# Mutating a nanobody against a Cognatishimia DUF6455 protein

The site on this DUF6455 family protein, from an unclassified Cognatishimia, posed a problem of mixed chemistry. Its largely helical surface placed aliphatic and aromatic side chains beside acidic, basic and amide groups, so a binder had to cover greasy patches without stranding their polar neighbours. All structures and binding outcomes here were computed, not measured.

Target sequence (possibly one domain of the protein): MPDRETLQKHVYLFDTMSEKLGHDMQQHTLDGDVSIDALTNAVVRCSQCGHADDCAAKLNAARNLSQPPAYCQNKALFKTL

Starting nanobody (VHH): QVQLVESGGGLVQAGGSLKVSCAASGRFWSLYHMAWFRQAPGKEREFVSGITSDGSTIYADSVKGRFTISRDNTKNTVSLQMDSLKPEDTAVYYCAAIFVLYGLTSDSDDYDYWGQGTQVTVSS

Folding the sequences together gives this model.
């Protein structure tokens, strides 16, 4: 289990990646398109990524993204949405 | 980052009712279980009630049958309806959020985010 500080950081990164890719994950949850378990697993996968600093930099620089960075551990999830 | 803001506190007569609400800001509301804690002067912060992201509820024994927690994921709010209020319910009521992987707990140290609190005063 990641420590709480790491977990909070990666909730932010995953949320921001989702937004830049054009996904409203809260709305997807309400619509039944994604489960809470899927989101928690996605955050855990994100916390195990070795590229957090590069990811944060890309997210800060981009208004929108058409696809996640190649190293993103959540590429498969974003494709299902 | 989740920010929590409580509202609805006030002064009420014993036997009366009051509803406190907590508005959450942040896009990942669904990743958090929510809880209410309270703290009376000179006492430790104590667990009152919690609600999981999927709607399951837990109550402290001292409030069972009198308090009802509810959650509106469309509005990102959690509310605590408090009926049959007693002077011993007088406290600052705090909304708190915990990431779903850690589960609801009565230990305030386990919670990730906190509101500023809202005062509830129950007079005799």
């Amino acid at each position: 289990m990641p420590d709480r500080e790491t977990l909070q950081k990666h909730v932010y990164l995953f949320d921001t990646m989702s937004e830049k890719l054009g996904h409203d994950m809260q709305q997807h949850t309400l619509d039944g398109d994604v489960s809470i378990d899927a989101l928690t697993n996605a955050v855990v996968r994100c916390s195990q990524c070795g590229h957090a600093d590069d990811c944060a930099a890309k997210l800060n620089a981009a208004r929108n993204l058409s696809q996640p960075p190649a190293y993103c551990q959540n590429k498969a999830l974003f494709k299902t949405l | 980052q989740v920010q929590l803001v409580e509202s609805g506190g006030g002064l009420v007569q014993a036997g009366g009712s009051l509803k406190v609400s907590c508005a959450a800001s942040g896009r990942f509301w669904s990743l958090y279980h929510m809880a209410w804690f309270r703290q009376a002067p000179g006492k430790e912060r104590e667990f009152v009630s919690g609600i999981t992201s999927d709607g399951s509820t837990i109550y402290a024994d001292s409030v069972k049958g009198r308090f009802t927690i509810s959650r509106d994921n469309t509005k990102n709010t959690v509310s605590l309806q408090m009926d049959s209020l007693k002077p011993e319910d007088t406290a600052v009521y705090y909304c708190a959020a915990i990431f779903v992987l850690y589960g609801l707990t009565s230990d305030s140290d386990d919670y990730d985010y906190w509101g500023q609190g809202t005062q509830v005063t129950v007079s005799s």

Numbering runs sequentially along each chain, not by an antibody convention. Target residues are marked as such, and all others belong to the binder. Each round mutated the parent sequence, meaning the best design up to that point.

## Round 1: Y102F

Y102F was predicted to render the binder neither more nor less potent, and the parent sequence stayed. In CDR3, Y102 had hydrogen-bonded to the backbone of target P2 and lain against target R4 and L7. Phenylalanine kept that packing without the hydrogen bond, while D110 gained a salt bridge to target R4. The hydroxyl appeared dispensable.

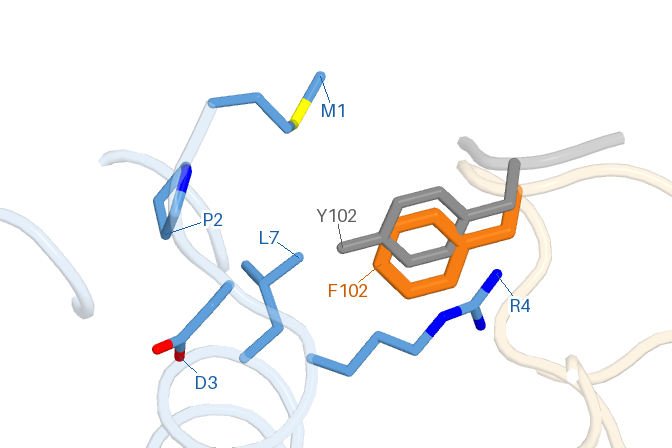
Y102F beside target P2, R4 and L7, with the old side chain gray, the new one orange and target residues blue. Each close-up shows one of several predicted models, with close polar atoms joined by dashes; the description keeps to bonds found in a majority of the models.

## Round 2: R27V, L101F, D110N, Y113K

Incorporating R27V, L101F, D110N and Y113K reduced predicted affinity, and the set was dropped. Valine at CDR1 position 27 could not keep arginine's salt bridges to target D15 and E19, and S30 lost its hydrogen bonds to target Q26. In CDR3, F101 added contacts with target L7 and V44, N110 kept the backbone bond to target R4, and position 113 remained unengaged. The lost polar contacts may have outweighed the extra packing.

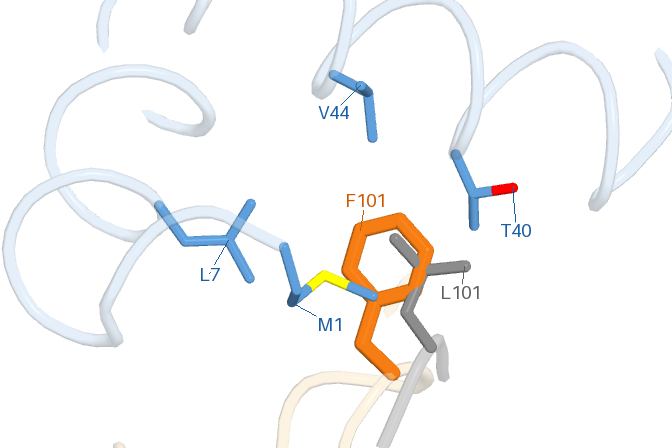
L101F with target M1, L7, T40 and V44.

## Round 3: L31N

Under L31N, predicted affinity went down, so leucine stayed. This CDR1 residue had rested on target L39, and the asparagine variant could not be placed reliably on the target. A polar amide probably suited that hydrophobic spot poorly.

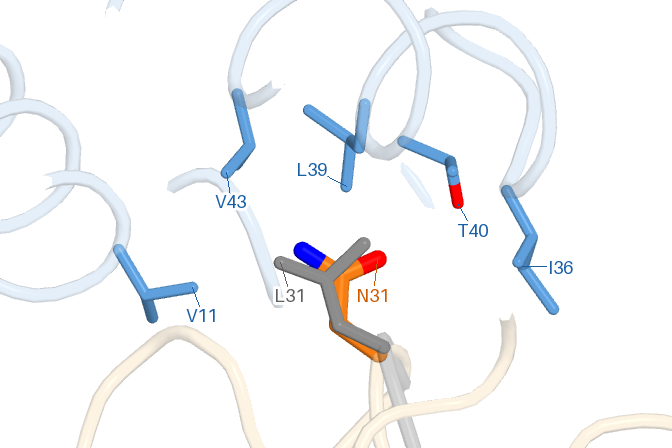
L31N near target V11, L39 and V43.

## Round 4: L31F, V100Y, Y102K, Y113D

Together, L31F, V100Y, Y102K and Y113D were predicted to render the binder far less potent and were discarded. They enlarged the residues at target L39 and near target T40, put a positive charge beside target R4, and made the unengaged position 113 acidic. With no trustworthy model of the complex, no single cause could be assigned.

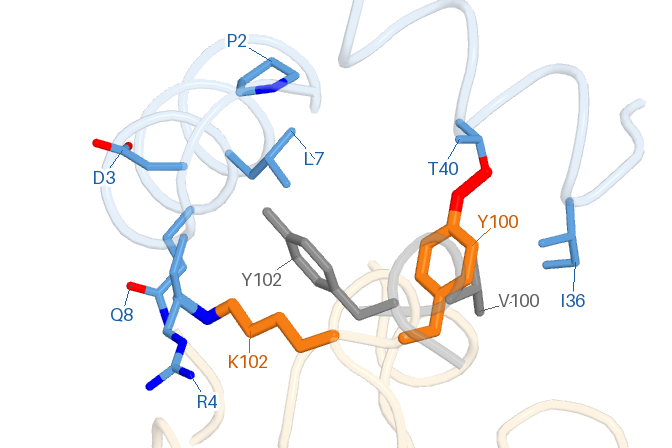
Y102K and V100Y near target R4, L7 and T40.

## Round 5: F28L

Incorporating F28L boosted predicted affinity, and it entered the parent sequence. Leucine occupied the same patch as the CDR1 phenylalanine, formed by target V11, F14, D15 and M25, although framework N73 lost its backbone bond to target Q26. The contacts did not explain the gain; a smaller, more flexible side chain may have fitted more comfortably.

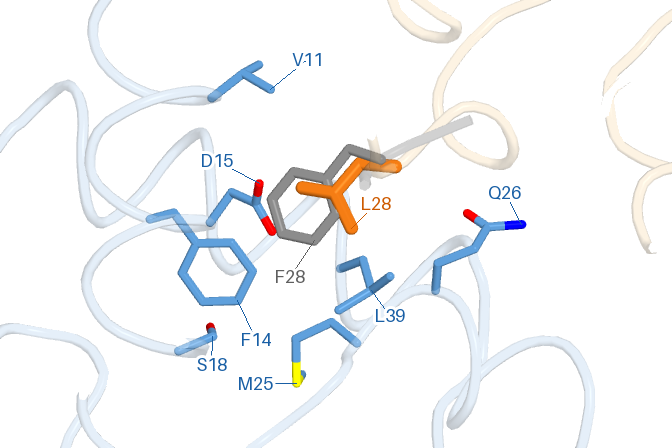
F28L among target V11, F14, D15 and M25.

## Round 6: S30I, S53T

Under S30I and S53T, predicted affinity went up, and both were carried forward. S30 had hydrogen-bonded to target Q26 and T29. Isoleucine kept the backbone bond to target Q26 and laid its hydrocarbon against target Q26, T29 and I36. In CDR2, T53 made firmer contact with target I36 than serine had, and framework N73 and N76 gained hydrogen bonds to target Q26. Added nonpolar coverage plausibly helped, though neither mutation was tested alone.

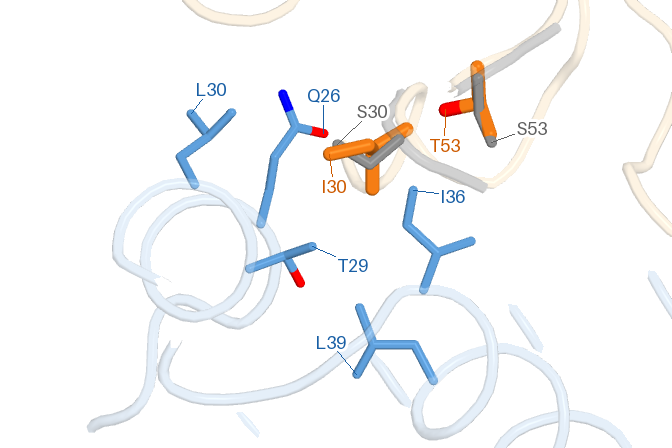
S30I and S53T with target Q26, T29 and I36.

## Round 7: R27S, L28A, L101F, Y113V

R27S, L28A, L101F and Y113V rendered the binder far less potent in the prediction, and none was kept. S27 replaced a salt bridge to target D15 with a hydrogen bond. A28 reached only target D15, abandoning the hydrophobic patch that leucine had covered. F101 added target V44, but V113 lost tyrosine's contact with target Q8, and W29 and I30 lost contacts around target Q26. The weakened hold of CDR1 was a likely cause.

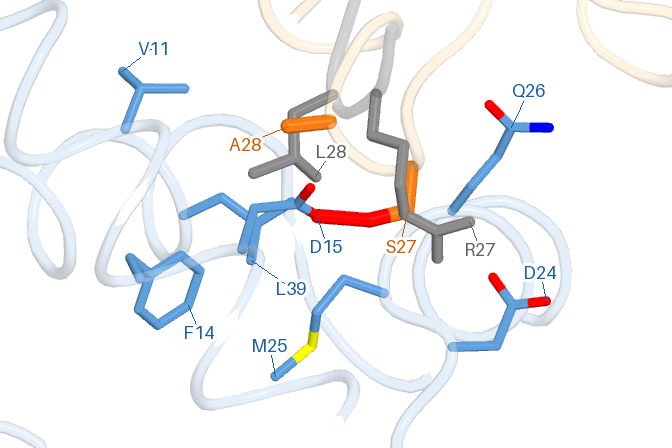
L28A and R27S with target V11, F14, D15 and M25.

## Round 8: I30L, L31V, Y32T, F99I

Incorporating I30L, L31V, Y32T and F99I sharply reduced predicted affinity, leaving the parent sequence unchanged. These mutations reshaped three neighbouring CDR1 residues and removed the CDR3 ring that had covered target L7, V11 and V43. No dependable binding orientation emerged. Hydrophobicity was largely preserved, so side-chain shape may have mattered too.

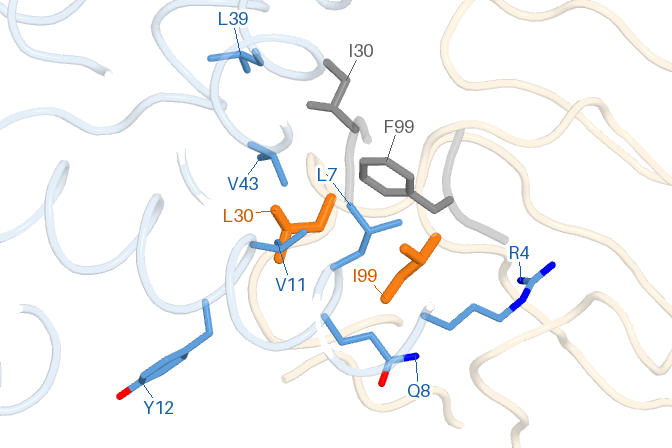
I30L and F99I, laid onto the earlier design's pose, with target L7, V11, L39 and V43.

## Round 9: W29V

Under W29V, predicted affinity rose, and valine was adopted. Both residues bonded to target Q26 through the CDR1 backbone, which required no indole ring. R27 gained contact with target T16, while L101 and Y102 lost theirs with target M1. These shifts offered no clear explanation, though valine may have suited the loop's conformation.

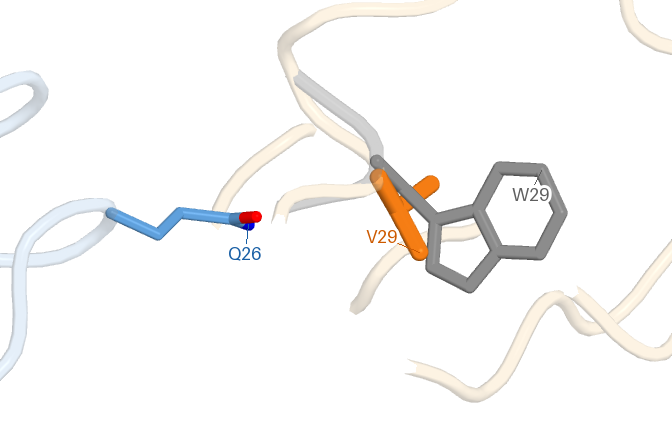
W29V beside target Q26.

## Round 10: R27L, I30T, L31W, Y113R

R27L, I30T, L31W and Y113R were predicted to render the binder much less potent and were set aside. The mutations removed the charge paired with target D15 and E19, made position 30 more polar, put a bulky indole at target L39, and replaced a tyrosine bonded to target Q8. The complex could not be modelled with confidence, and any of these could have contributed.

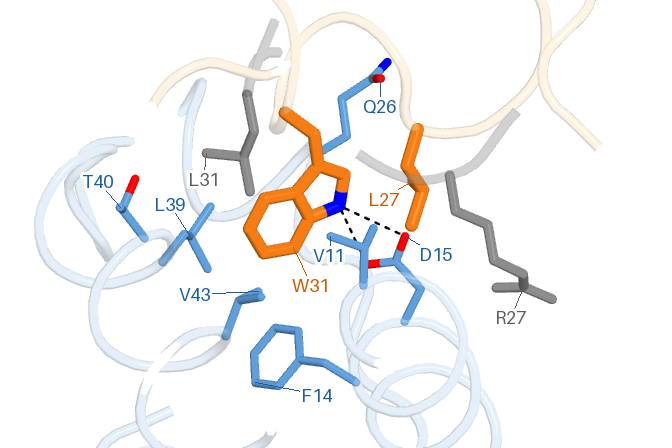
L31W and R27L near target V11, F14, D15 and L39.

## Round 11: I30V

Incorporating I30V did not appreciably alter predicted affinity, so isoleucine remained. Valine kept the backbone bond and packing at target Q26, and touched target I36 instead of target T29 and L30. L31 also reached target I36. Either branched hydrophobic residue seemed adequate here.

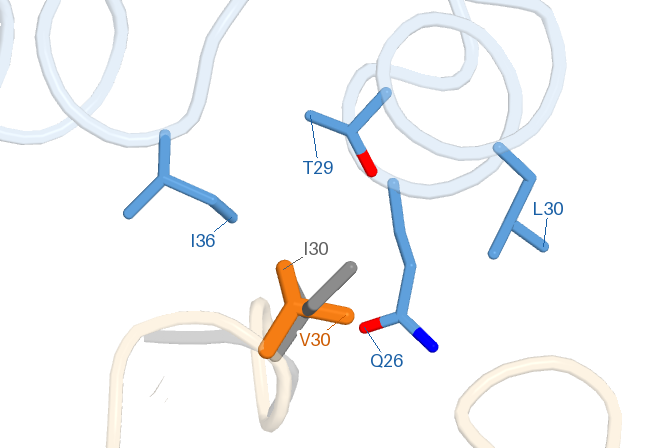
I30V with target Q26, T29, L30 and I36.

## Round 12: Y102D

Under Y102D, predicted affinity held steady, and the parent sequence was retained. Aspartate gave up tyrosine's packing against target R4 and L7 and formed no lasting contact, even with that arginine nearby. This suggested that position 102 contributed little.

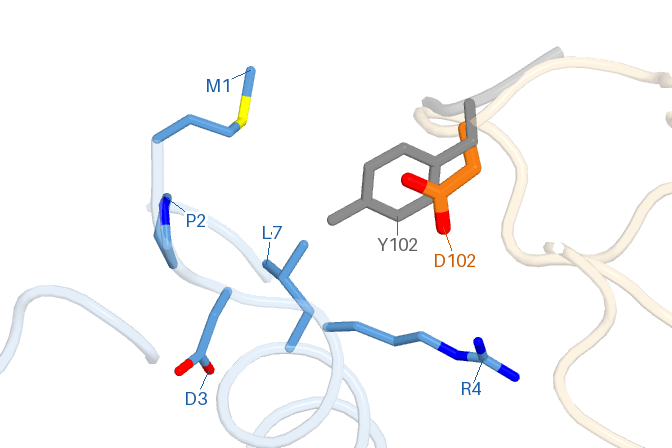
Y102D near target R4 and L7.

## Round 13: Y32L, T53Y, I98T, L101V

Y32L, T53Y, I98T and L101V rendered the binder less potent in the prediction and were not kept. L32 lost tyrosine's hydrogen bond and packing at target Q8, and V101 touched target M1 instead of target T40. Y53 settled against target I36 and T98 hydrogen-bonded to target R4, but N73 let go of target Q26. The new contacts apparently did not repay the losses.

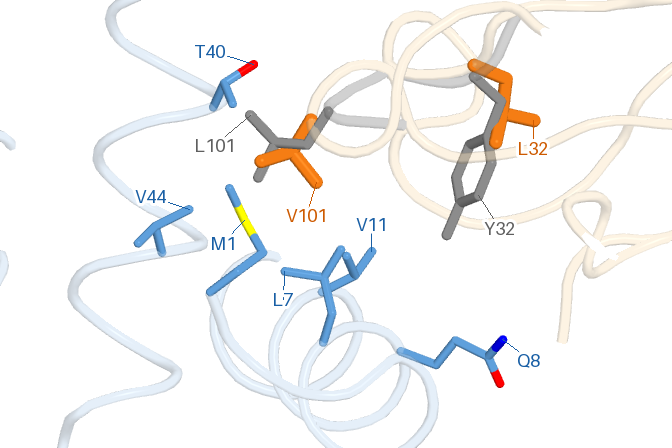
L101V and Y32L with target M1, Q8 and T40.

## Round 14: F99E

Incorporating F99E reduced predicted affinity, so phenylalanine stayed. Its ring had spanned target L7, V11 and V43, whereas glutamate reached only target L7, and neighbouring V100 lost target T40. A carboxylate probably covered less of this nonpolar surface and was costly to strip of water.

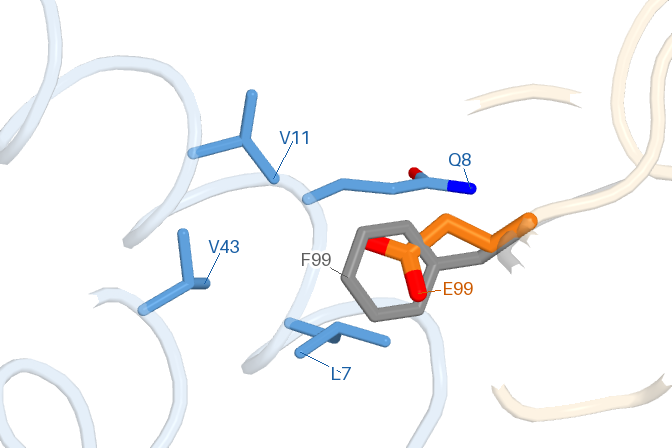
F99E with target L7, V11 and V43.

## Round 15: T53S, V100I, Y102F, D110E

Under T53S, V100I, Y102F and D110E, predicted affinity went up, and all four joined the parent sequence. The longer E110 added a salt bridge to target R4 while keeping the backbone bond. I100 stayed on target T40, F102 and L101 picked up target M1, and the restored S53 only grazed target I36, as threonine had. Y102F alone had been neutral in an earlier parent, which made the salt bridge or the larger I100 plausible but unproven explanations.

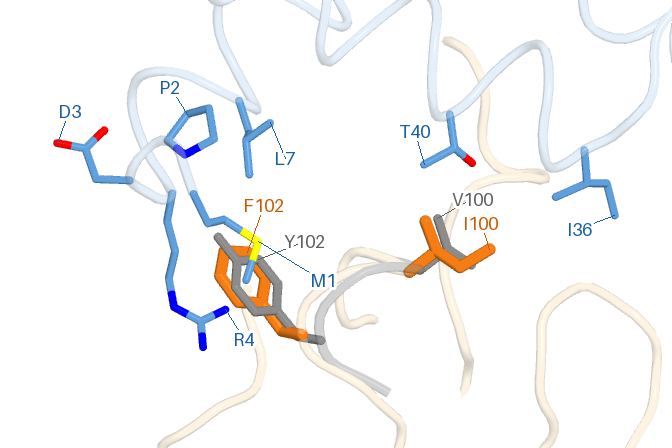
Y102F and V100I with target M1, R4, L7 and T40.

## Round 16: I98H, I100V, F102Y, E110D

I98H, I100V, F102Y and E110D were predicted to render the binder less potent and were dropped. D110 lost the salt bridge to target R4. V100 still touched target T40 but L101 no longer did, and Y102 regained its bond to target P2. Like isoleucine, H98 hardly met target R4. This fitted a benefit from E110 or I100 without isolating either.

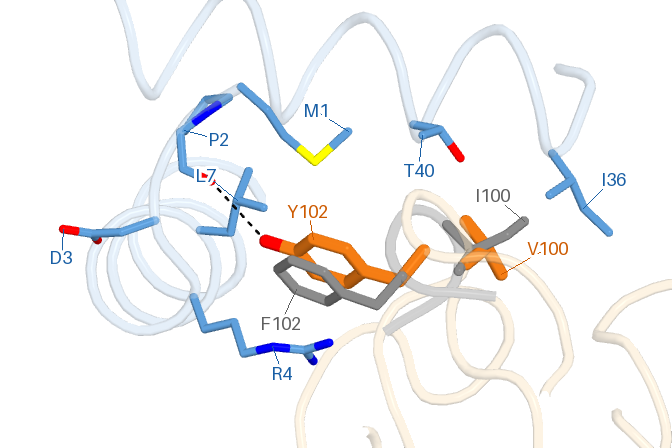
F102Y and I100V with target P2, R4, L7 and T40.

## Round 17: D54W, F102V

Incorporating D54W and F102V left predicted affinity about the same, and the parent sequence stood. In CDR2, tryptophan only skimmed target I36, as aspartate had. V102 kept target R4 but lost target M1 and L7, again suggesting that a ring there was optional.

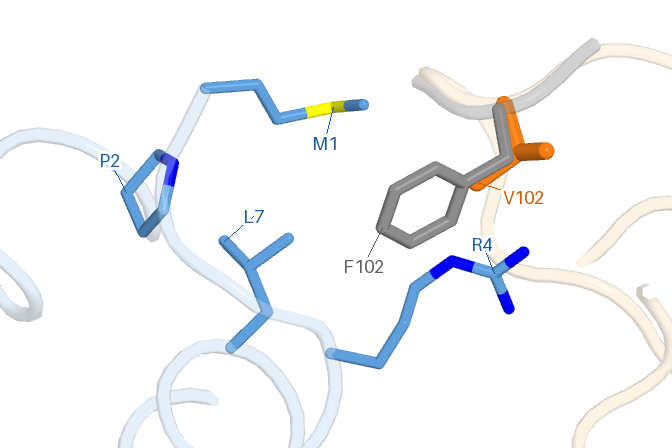
F102V with target M1, R4 and L7.

## Round 18: L31F

Under L31F, predicted affinity fell steeply, and leucine was retained. The ring reached beyond target L39 to target V11, F14 and V43, yet V29 and I30 both lost their backbone bonds to target Q26. The extra bulk probably displaced CDR1, gaining packing at the expense of the loop's anchoring.

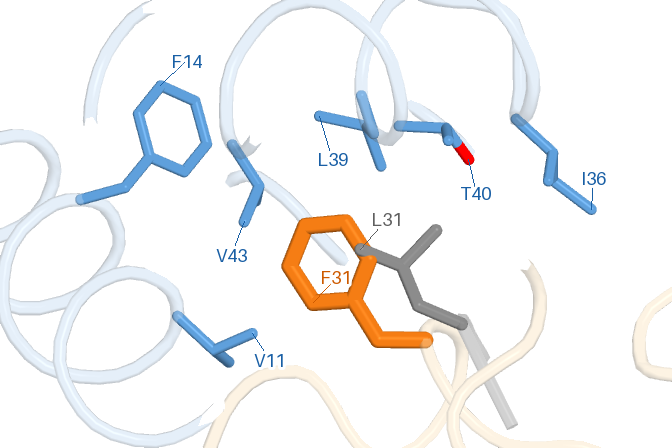
L31F among target V11, F14, L39 and V43.

## The resulting design

The best design was the parent sequence from round 15, carrying F28L, W29V, S30I, V100I, Y102F and D110E. It was predicted to bind far better than the starting nanobody, with a confidently modelled interface.

Final sequence: QVQLVESGGGLVQAGGSLKVSCAASGRLVILYHMAWFRQAPGKEREFVSGITSDGSTIYADSVKGRFTISRDNTKNTVSLQMDSLKPEDTAVYYCAAIFILFGLTSDSDEYDYWGQGTQVTVSS

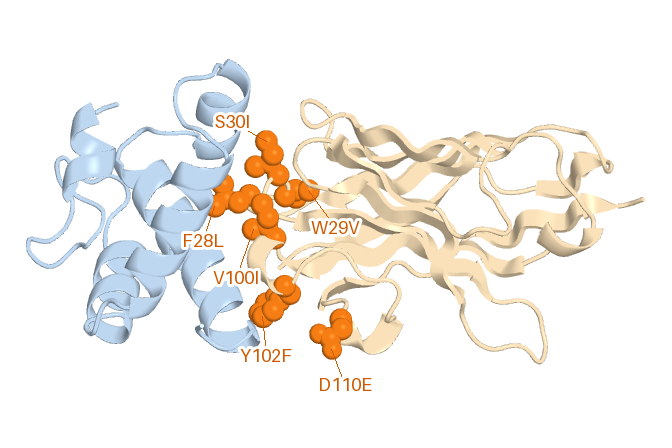
The whole final complex, with the target pale blue, the binder pale orange and side chains that differ from the start as orange spheres.

## What the target wanted

The predictions favored hydrophobic side chains of the right size: leucine at 28 against target V11, F14 and M25, leucine at 31 on target L39, and phenylalanine at 99 over target L7 and V11. Valine was preferred to tryptophan at 29, and either isoleucine or valine served at 30. I100 and L101 covered target T40, while position 102 tolerated varied chemistry.

The favored designs also held target Q26 through the backbone of residues 29 and 30, supported by N73 and N76. R27 paired with target D15 and E19, and E110 and D112 with target R4, although these charges were never tested singly. The predictions argued against an amide or an aromatic ring at 31, an acid at 99, and extra packing that cost the hydrogen bonds to target Q26.